# Antibody variants against Rhizobium MutT

The target is MutT from Rhizobium, an 8-oxo-dGTP pyrophosphatase of the NUDIX family. The site combines a largely hydrophobic stretch of strands, an acidic loop and the end of the C-terminal helix. The binder is an antibody Fv.

Target sequence: MLQDRSQPEAPAGVDDVHQAGAVCLRRDRKGQIRVLLVGSRRSGRWGLPKGHIEPGENSRTAAQREAFEEAGVTGVVSEEVFGTFTYFKDGSRNRYRVKVHLLEALSVAESFPEKSVRKTRWFSMKGAIREAAQPGLQKLLQKLL

Starting design: VH: QVQLQESGPGLVKPSETLSLTCTVSGFSLFISKGHWVRQAPGKGLEWLGVIKYLGRTTYNTPFTSRLTISVDTSKNQFSLKLSSVTAADTAVYYCARERFKYLDHWGQGTLVTVSS VL: EIVLTQSPDFQSVTPKEKVTITCRASQSVGSSLHWYQQKPDQSPKLLIKHASTLQSGIPSRFSGSGSGTDFTLTINSLEAEDAATYYCQQGYSKLFTFGQGTKLEIK

The predicted pose of the binder on its target:
Amino acid sequence: MLQDRSQPEAPAGVDDVHQAGAVCLRRDRKGQIRVLLVGSRRSGRWGLPKGHIEPGENSRTAAQREAFEEAGVTGVVSEEVFGTFTYFKDGSRNRYRVKVHLLEALSVAESFPEKSVRKTRWFSMKGAIREAAQPGLQKLLQKLL
Amino acid sequence: QVQLQESGPGLVKPSETLSLTCTVSGFSLFISKGHWVRQAPGKGLEWLGVIKYLGRTTYNTPFTSRLTISVDTSKNQFSLKLSSVTAADTAVYYCARERFKYLDHWGQGTLVTVSS
Amino acid sequence: EIVLTQSPDFQSVTPKEKVTITCRASQSVGSSLHWYQQKPDQSPKLLIKHASTLQSGIPSRFSGSGSGTDFTLTINSLEAEDAATYYCQQGYSKLFTFGQGTKLEIK
Repeated sequence: MLQDRSQPEAPAGVDDVHQAGAVCLRRDRKGQIRVLLVGSRRSGRWGLPKGHIEPGENSRTAAQREAFEEAGVTGVVSEEVFGTFTYFKDGSRNRYRVKVHLLEALSVAESFPEKSVRKTRWFSMKGAIREAAQPGLQKLLQKLL
Repeated sequence: QVQLQESGPGLVKPSETLSLTCTVSGFSLFISKGHWVRQAPGKGLEWLGVIKYLGRTTYNTPFTSRLTISVDTSKNQFSLKLSSVTAADTAVYYCARERFKYLDHWGQGTLVTVSS
Repeated sequence: EIVLTQSPDFQSVTPKEKVTITCRASQSVGSSLHWYQQKPDQSPKLLIKHASTLQSGIPSRFSGSGSGTDFTLTINSLEAEDAATYYCQQGYSKLFTFGQGTKLEIK
């Protein structure tokens, strides 16, 4: 018993694509928790800032980079993976597996790489759960309640 | 660099509420987990409870009716209140940060004596 | 509810000897078993995480092994500064628990 493997393998004939994403959190002026979602580039469906884990990155570094690139958010990123979820893209045979970190948002830049192509919005916790497009993401966000 | 420091009264009368504050620096309490652990004189470590992201708590079973852990992220502080104390609650109280299910940084500890 | 039982409770040892301390869990904790050193009048200090991973800054004479219910902390070539009480802790449950401790003294 040298090692315990807890992560499920991809189904036969389906390749896993490894991504990382951030649940960006802040308090509003009333002290209520706000969660950032970004719209997908094509359909505008709400999800986390997320993307491919690049060579030389771990999931924490990738989550931090994607939060900035997709939403202009900078802050403190959790060292632990908060959880994972999976999804499929239209037209892809791949399963996307997203390692999710929590991020305390400290600033939001006026200018960032994907500002012109993605909408962003800060939701209440319950609003984010309701509006998130992926069922796996909805379940993951419910762990914060 | 990660630091935690306990503060609060060192003497508490029986039946009153023990109240302690842990002041932290070098990490975000908002997205982290903070623990309280105590040690009676000459005894082992006793886990009391944890406050997790967004203020969720879990308490050790014997303390569920008496223990409250809370957080004030604007002050980088989390706190312990233990009601209805007796001499059995005399201990050194530690706060600690969790990473990956272990406690990697601890405060220096503060002795709280419950005595008339 | 996960009880951790350490053995021995106390051990008096000579410098440069090998020391073995055990921790048995009342049910499986996987690899979520961690070891701490506490010197007199000091806070506990993390030594070993996840059964066998040495914490940064800890001397290589410390090692850990085991999984499930049976775990071991080993000190190879004990040094005088290793006189302390050692605790195991499980993080598998929502309710963390500690072993009762093992006190090492140097002769």

All structures and changes in binding described here come from computation, not experiment. Numbering runs sequentially along each chain. Binder residues are marked heavy or light, and unmarked residues belong to the target.

At the start, heavy CDR1 lies on the strands around Leu25, Val76 and Glu104. Heavy CDR2 covers Ile33, Phe82, Leu102 and the C-terminus. Heavy CDR3 faces Glu79 and Glu80 in the acidic loop, where heavy Lys33 also forms a salt bridge to Glu80.

## 1. Heavy p.Phe100Glu

Heavy p.Phe100Glu, in CDR3, makes the modelled interaction stronger. The phenylalanine rests against Glu79 and Glu80, and its backbone hydrogen-bonds to Glu80. The glutamate gives up these contacts and puts a negative charge near Glu80, so the contacts do not explain the gain. The mutation is carried forward.

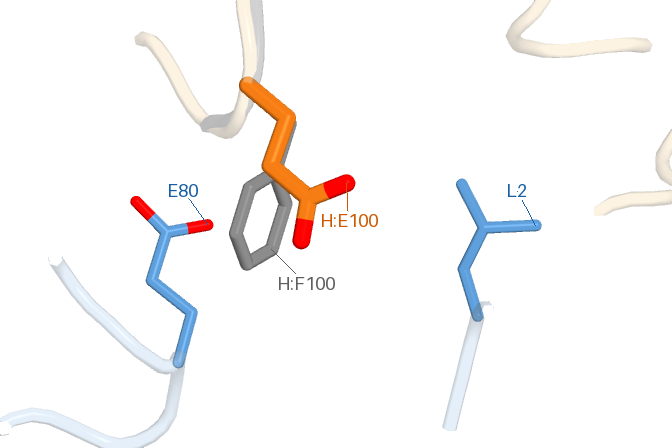
Heavy p.Phe100Glu near target Leu2 and Glu80, with the old binder laid onto the new pose, the old side chain gray, the new one orange and target residues blue. Each close-up shows one of several predicted models, with close polar atoms joined by dashes; a bond that most other predictions lack is treated as absent in the text.

## 2. Heavy p.Phe30Arg and p.Glu100Tyr

With heavy p.Phe30Arg and p.Glu100Tyr together, the modelled interaction is far weaker than in the best design so far. Heavy Phe30, in CDR1, normally sits among Leu25, Arg26, Arg27, Ile33 and Glu104, while heavy Glu100 lies near Glu80. The mutant cannot be placed reliably, so its contacts are unknown. Arginine may suit a partly hydrophobic patch beside Arg27 poorly, but neither mutation can be blamed alone. Both are dropped.

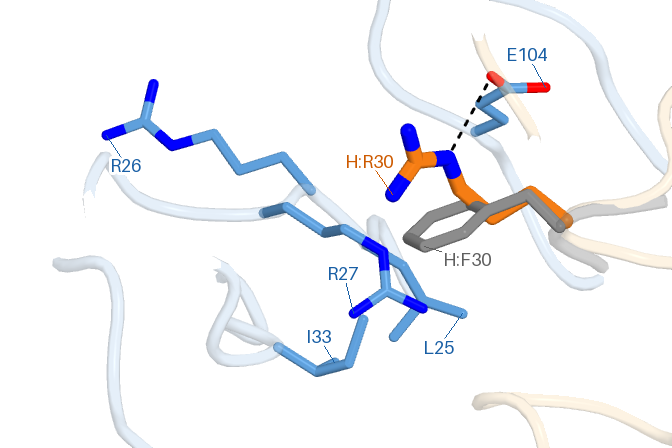
Heavy p.Phe30Arg with target Leu25, Arg26, Arg27, Ile33 and Glu104.

## 3. Heavy p.Arg99Lys

Heavy p.Arg99Lys leaves the modelled interaction about the same. In the best design so far, this CDR3 arginine lies against Glu80, whereas lysine forms a salt bridge with Glu79. The charge pair brings no evident net benefit, and arginine stays.

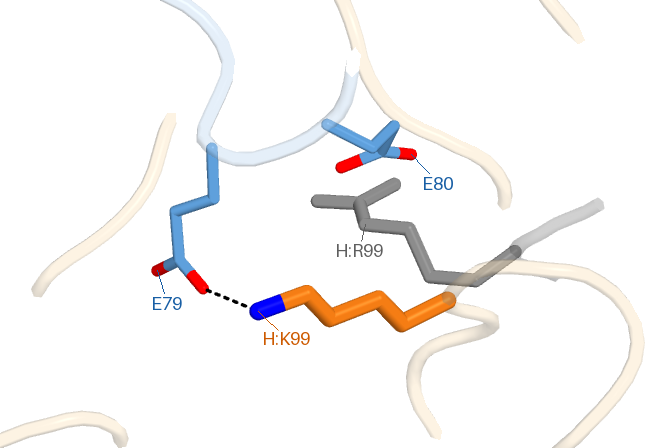
Heavy p.Arg99Lys beside target Glu79 and Glu80.

## 4. Heavy p.Ser28Trp

The modelled interaction gets much weaker with heavy p.Ser28Trp in CDR1. Serine hydrogen-bonds to Glu104, and tryptophan trades that bond for contact with Val76. Its neighbours suffer too: heavy Phe30 loses Arg26, and heavy Ile31 loses Val76 and Glu104. The bulky ring probably unseats the loop, and it is not kept.

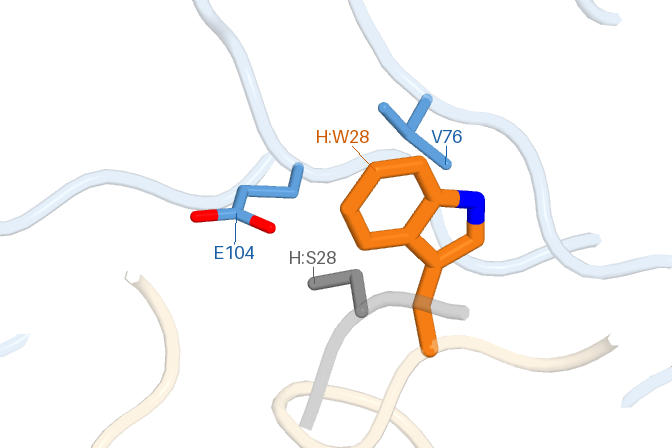
Heavy p.Ser28Trp with target Val76 and Glu104.

## 5. Heavy p.Arg99Leu

Heavy p.Arg99Leu strengthens the modelled interaction. Leucine lies against Glu80 as arginine does, and heavy Glu100 no longer holds its charge close to Glu80. Relief of that repulsion may contribute, and packing seems to serve here without a positive charge. This mutant becomes the best design so far.

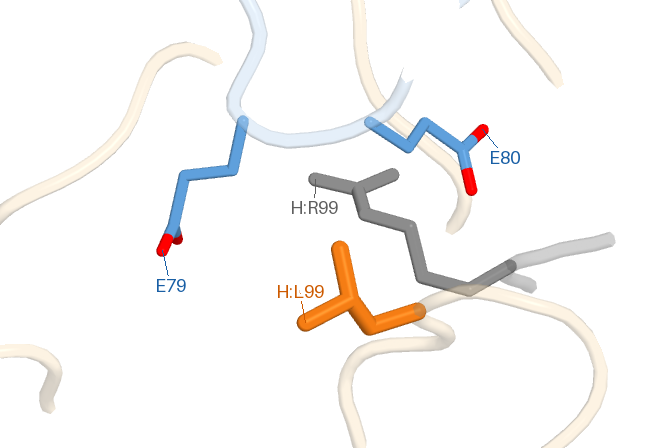
Heavy p.Arg99Leu beside target Glu79 and Glu80.

## 6. Light p.Lys94Glu

After light p.Lys94Glu, the modelled interaction is essentially unchanged. Neither side chain at this light CDR3 position makes lasting contact with the target, which probably explains why reversing the charge matters so little. Lysine is retained.

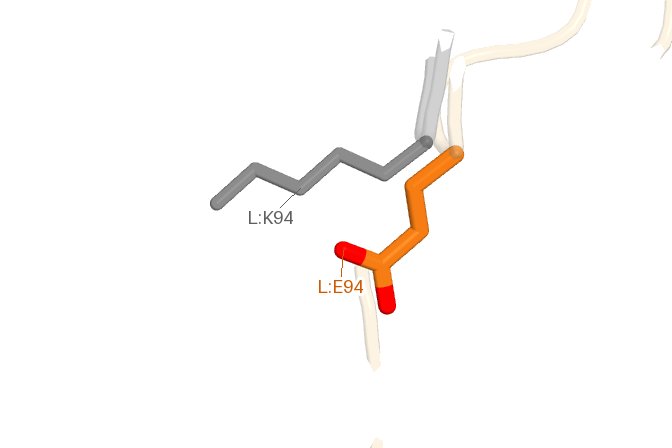
Light p.Lys94Glu, with no target residue near enough to draw.

## 7. Heavy p.Phe30Val and p.Ile31Val

Combining heavy p.Phe30Val and p.Ile31Val weakens the modelled interaction. Heavy Val30 keeps Glu104 but no longer reaches Leu25, Arg26, Arg27 or Ile33. Heavy Ile31 touches Val76, Val77, Ser78, Leu102 and Glu104, and valine there exchanges Val76 and Val77 for Leu103. Heavy Leu99 gains contact with Glu79. The smaller side chains probably cover the strands less well, though their effects are not separated here. Neither is kept.

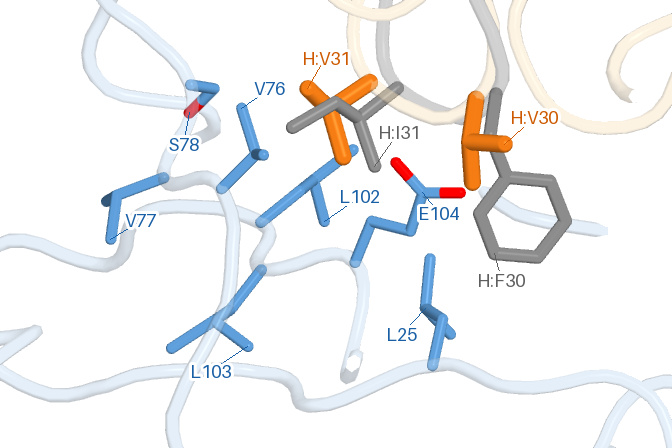
Heavy p.Phe30Val and p.Ile31Val among target residues including Leu25, Val76, Leu102 and Glu104.

## 8. Heavy p.Ser28Asn

Heavy p.Ser28Asn gives a weaker modelled interaction. In the best design so far, the serine both touches Val76 and hydrogen-bonds to Glu104. Asparagine preserves the bond but loses Val76, suggesting that a compact fit matters alongside hydrogen bonding. Serine stays.

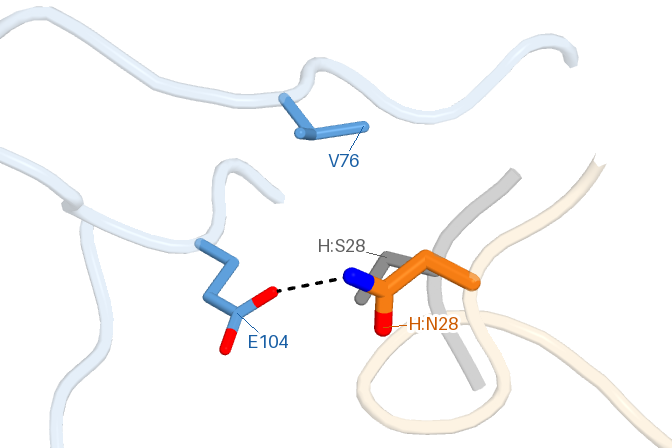
Heavy p.Ser28Asn with target Val76 and Glu104.

## 9. Heavy p.Phe30Tyr

With heavy p.Phe30Tyr, the modelled interaction becomes far weaker. Tyrosine touches the same residues as phenylalanine and adds a hydrogen bond to the Arg26 backbone, so the contacts alone do not account for the loss. One possibility is that burying the hydroxyl costs more than the bond returns. Phenylalanine is retained.

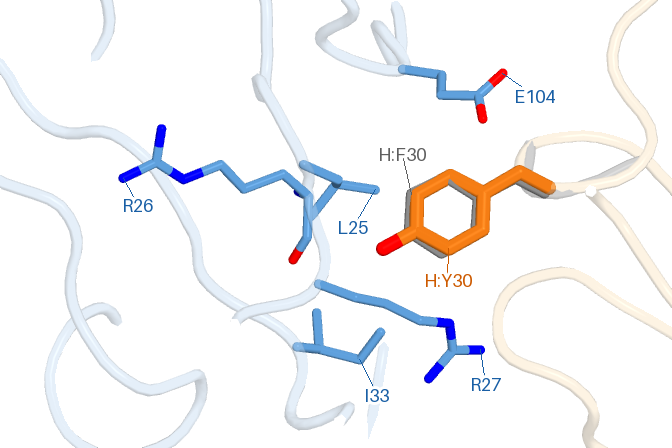
Heavy p.Phe30Tyr with target Leu25, Arg26, Arg27, Ile33 and Glu104.

## 10. Heavy p.Ile31Met

Heavy p.Ile31Met sharply weakens the modelled interaction. Isoleucine spans the surface from Val76, Val77 and Ser78 to Leu102 and Glu104, but the mutant's placement is too uncertain to assign contacts. Methionine is also hydrophobic, so its longer, unbranched shape may be the difficulty. The mutation is dropped.

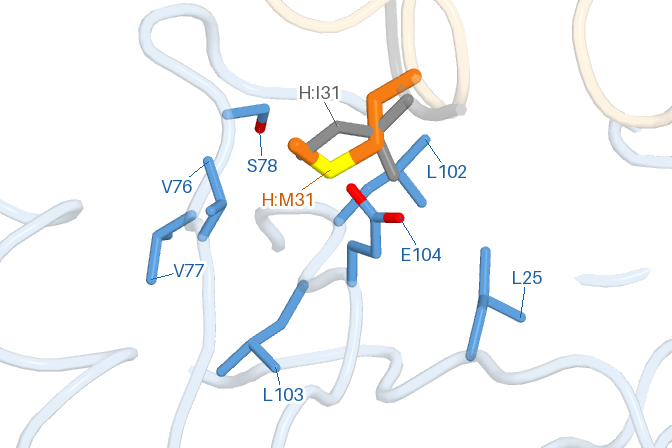
Heavy p.Ile31Met among target residues including Val76, Val77, Ser78, Leu102 and Glu104.

## 11. Heavy p.Gly34Ala and p.Tyr102Ala

Together, heavy p.Gly34Ala in CDR1 and p.Tyr102Ala in CDR3 make the modelled interaction stronger. Neither position touches the target consistently, before or after. The effect is presumably indirect, perhaps through loop shape or packing within the antibody, and cannot be assigned to either mutation. Both are carried forward.

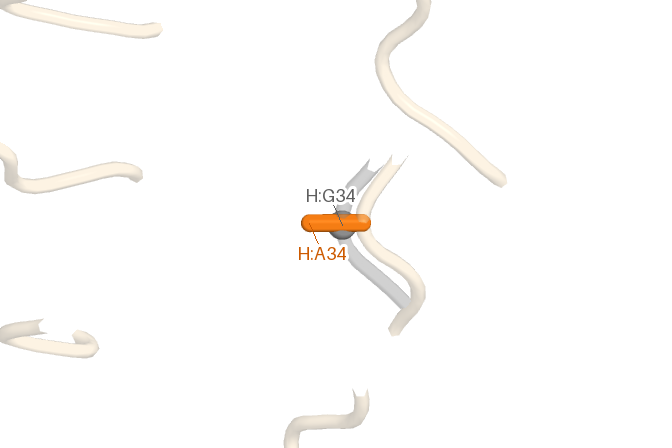
Heavy p.Gly34Ala, with no target residue near enough to draw.

## 12. Heavy p.Ser28Asp and p.Phe30Tyr

The mutant carrying heavy p.Ser28Asp and p.Phe30Tyr has a much weaker modelled interaction. Aspartate loses the serine's Val76 contact and replaces its hydrogen bond to Glu104 with a nearby like charge. Tyrosine keeps Arg27, Ile33 and Glu104 but loses Leu25 and Arg26. Repulsion plausibly contributes, although the tyrosine alone is already very costly in mutant 9. Neither is kept.

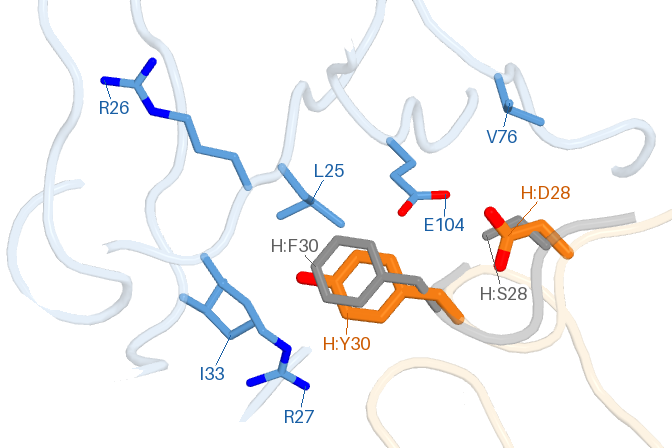
Heavy p.Ser28Asp and p.Phe30Tyr with target Leu25, Arg26, Arg27, Ile33, Val76 and Glu104.

## 13. Heavy p.Tyr53Ile

The modelled interaction holds roughly steady with heavy p.Tyr53Ile in CDR2. Tyrosine lies against Phe82, Leu102 and Leu144, and isoleucine keeps Phe82 and Leu102. This hydrophobic patch appears to accept an aliphatic side chain about as readily as a ring. With no clear gain, tyrosine stays.

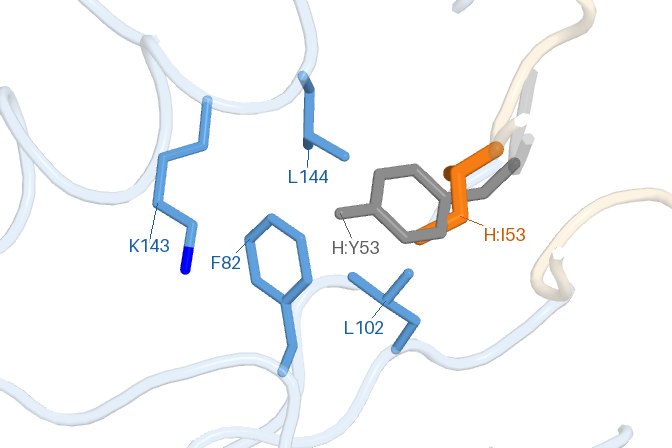
Heavy p.Tyr53Ile with target Phe82, Leu102, Lys143 and Leu144.

## 14. Heavy p.Phe30Val and p.Arg56Ile

Pairing heavy p.Phe30Val with p.Arg56Ile makes the modelled interaction far weaker. Valine again retains only Glu104 from the ring's contacts. In CDR2, isoleucine still touches Leu145 but lacks the arginine's hydrogen bond to that residue's backbone. Heavy Glu100 also comes against Glu80, bringing like charges together. Any of these changes could contribute, and both mutations are dropped.

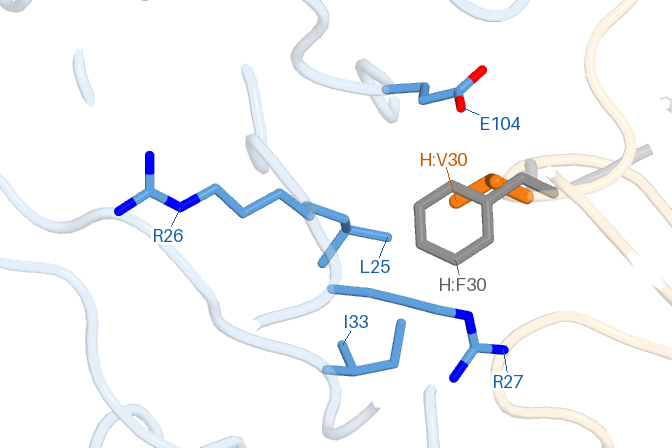
Heavy p.Phe30Val with target Leu25, Arg26, Arg27, Ile33 and Glu104.

## 15. Heavy p.Ile31Val

On its own, heavy p.Ile31Val weakens the modelled interaction. As in mutant 7, valine keeps Ser78, Leu102 and Glu104 and gains Leu103, but loses Val76 and Val77. Isoleucine's extra carbon seems to supply useful reach, and isoleucine is retained.

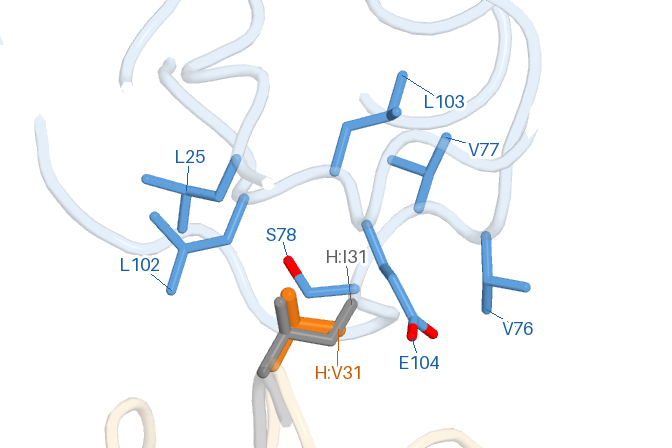
Heavy p.Ile31Val among target residues including Val76, Val77, Leu102, Leu103 and Glu104.

## 16. Heavy p.Leu99Arg

Restoring the starting residue through heavy p.Leu99Arg yields a weaker modelled interaction. Leucine now rests against both Glu79 and Glu80, while arginine touches Glu80 and forms a salt bridge with Glu79. In keeping with mutants 3 and 5, a charge pair here may not repay the cost of ordering and desolvating a long side chain. Leucine stays.

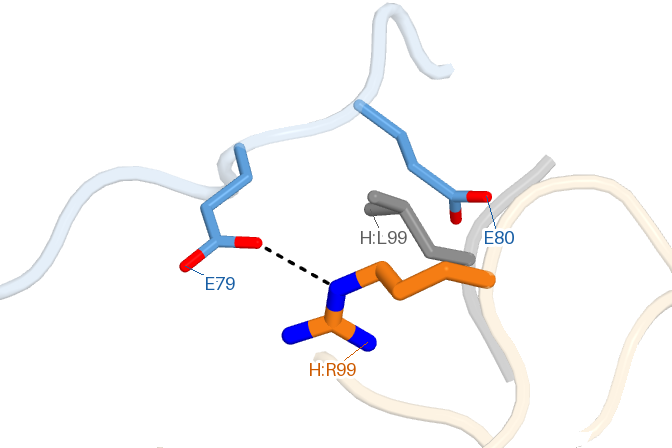
Heavy p.Leu99Arg beside target Glu79 and Glu80.

## The resulting design

The best design overall is mutant 11, which carries heavy p.Gly34Ala, p.Arg99Leu, p.Phe100Glu and p.Tyr102Ala. Its modelled interaction is far stronger than that of the starting design.

Final sequence: VH: QVQLQESGPGLVKPSETLSLTCTVSGFSLFISKAHWVRQAPGKGLEWLGVIKYLGRTTYNTPFTSRLTISVDTSKNQFSLKLSSVTAADTAVYYCARELEKALDHWGQGTLVTVSS VL: EIVLTQSPDFQSVTPKEKVTITCRASQSVGSSLHWYQQKPDQSPKLLIKHASTLQSGIPSRFSGSGSGTDFTLTINSLEAEDAATYYCQQGYSKLFTFGQGTKLEIK

Its interface is predicted with confidence. At the acidic loop, heavy Arg97 forms a salt bridge with Glu79, heavy Leu99 lies against Glu79 and Glu80, and the backbone of heavy Glu100 hydrogen-bonds to Glu80.

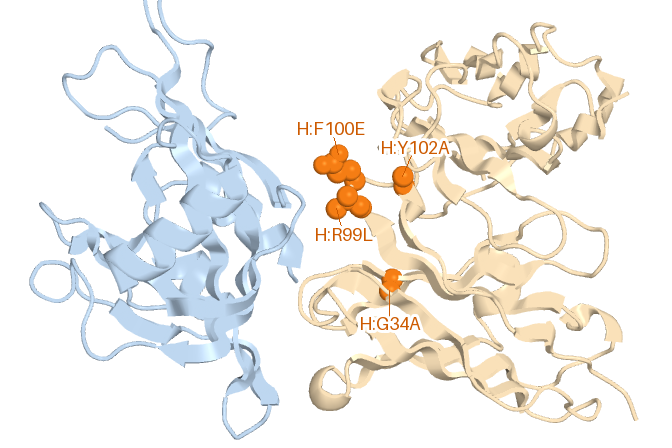
The whole final complex, with the target pale blue, the binder pale orange and side chains that differ from the start as orange spheres.

## What this target wants from a binder

The predictions favor a precise fit of heavy CDR1 on the strands. Heavy Ser28 supplies a small hydrogen-bond donor for Glu104, heavy Phe30 a nonpolar ring for the patch around Leu25 and Ile33, and heavy Ile31 a branched side chain reaching from Val76 to Leu102. Every mutant that alters these positions fares worse, even with conservative substitutions.

In CDR2, heavy Tyr53 covers Phe82 and Leu102, and isoleucine does about as well. Heavy Leu54 meets Ile33 and Leu144, and heavy Arg56 bonds to the Leu145 backbone, though neither is tested alone.

At the acidic loop, the predictions favor heavy Leu99 over arginine and heavy Glu100 over phenylalanine, so charge matching alone is a poor guide. They also favor heavy Ala34 and heavy Ala102 as a pair, despite their lack of steady target contact. The choices to avoid are larger side chains at heavy 28, tyrosine and probably small or charged residues at heavy 30, valine or methionine at heavy 31, and a positive charge in place of heavy Leu99.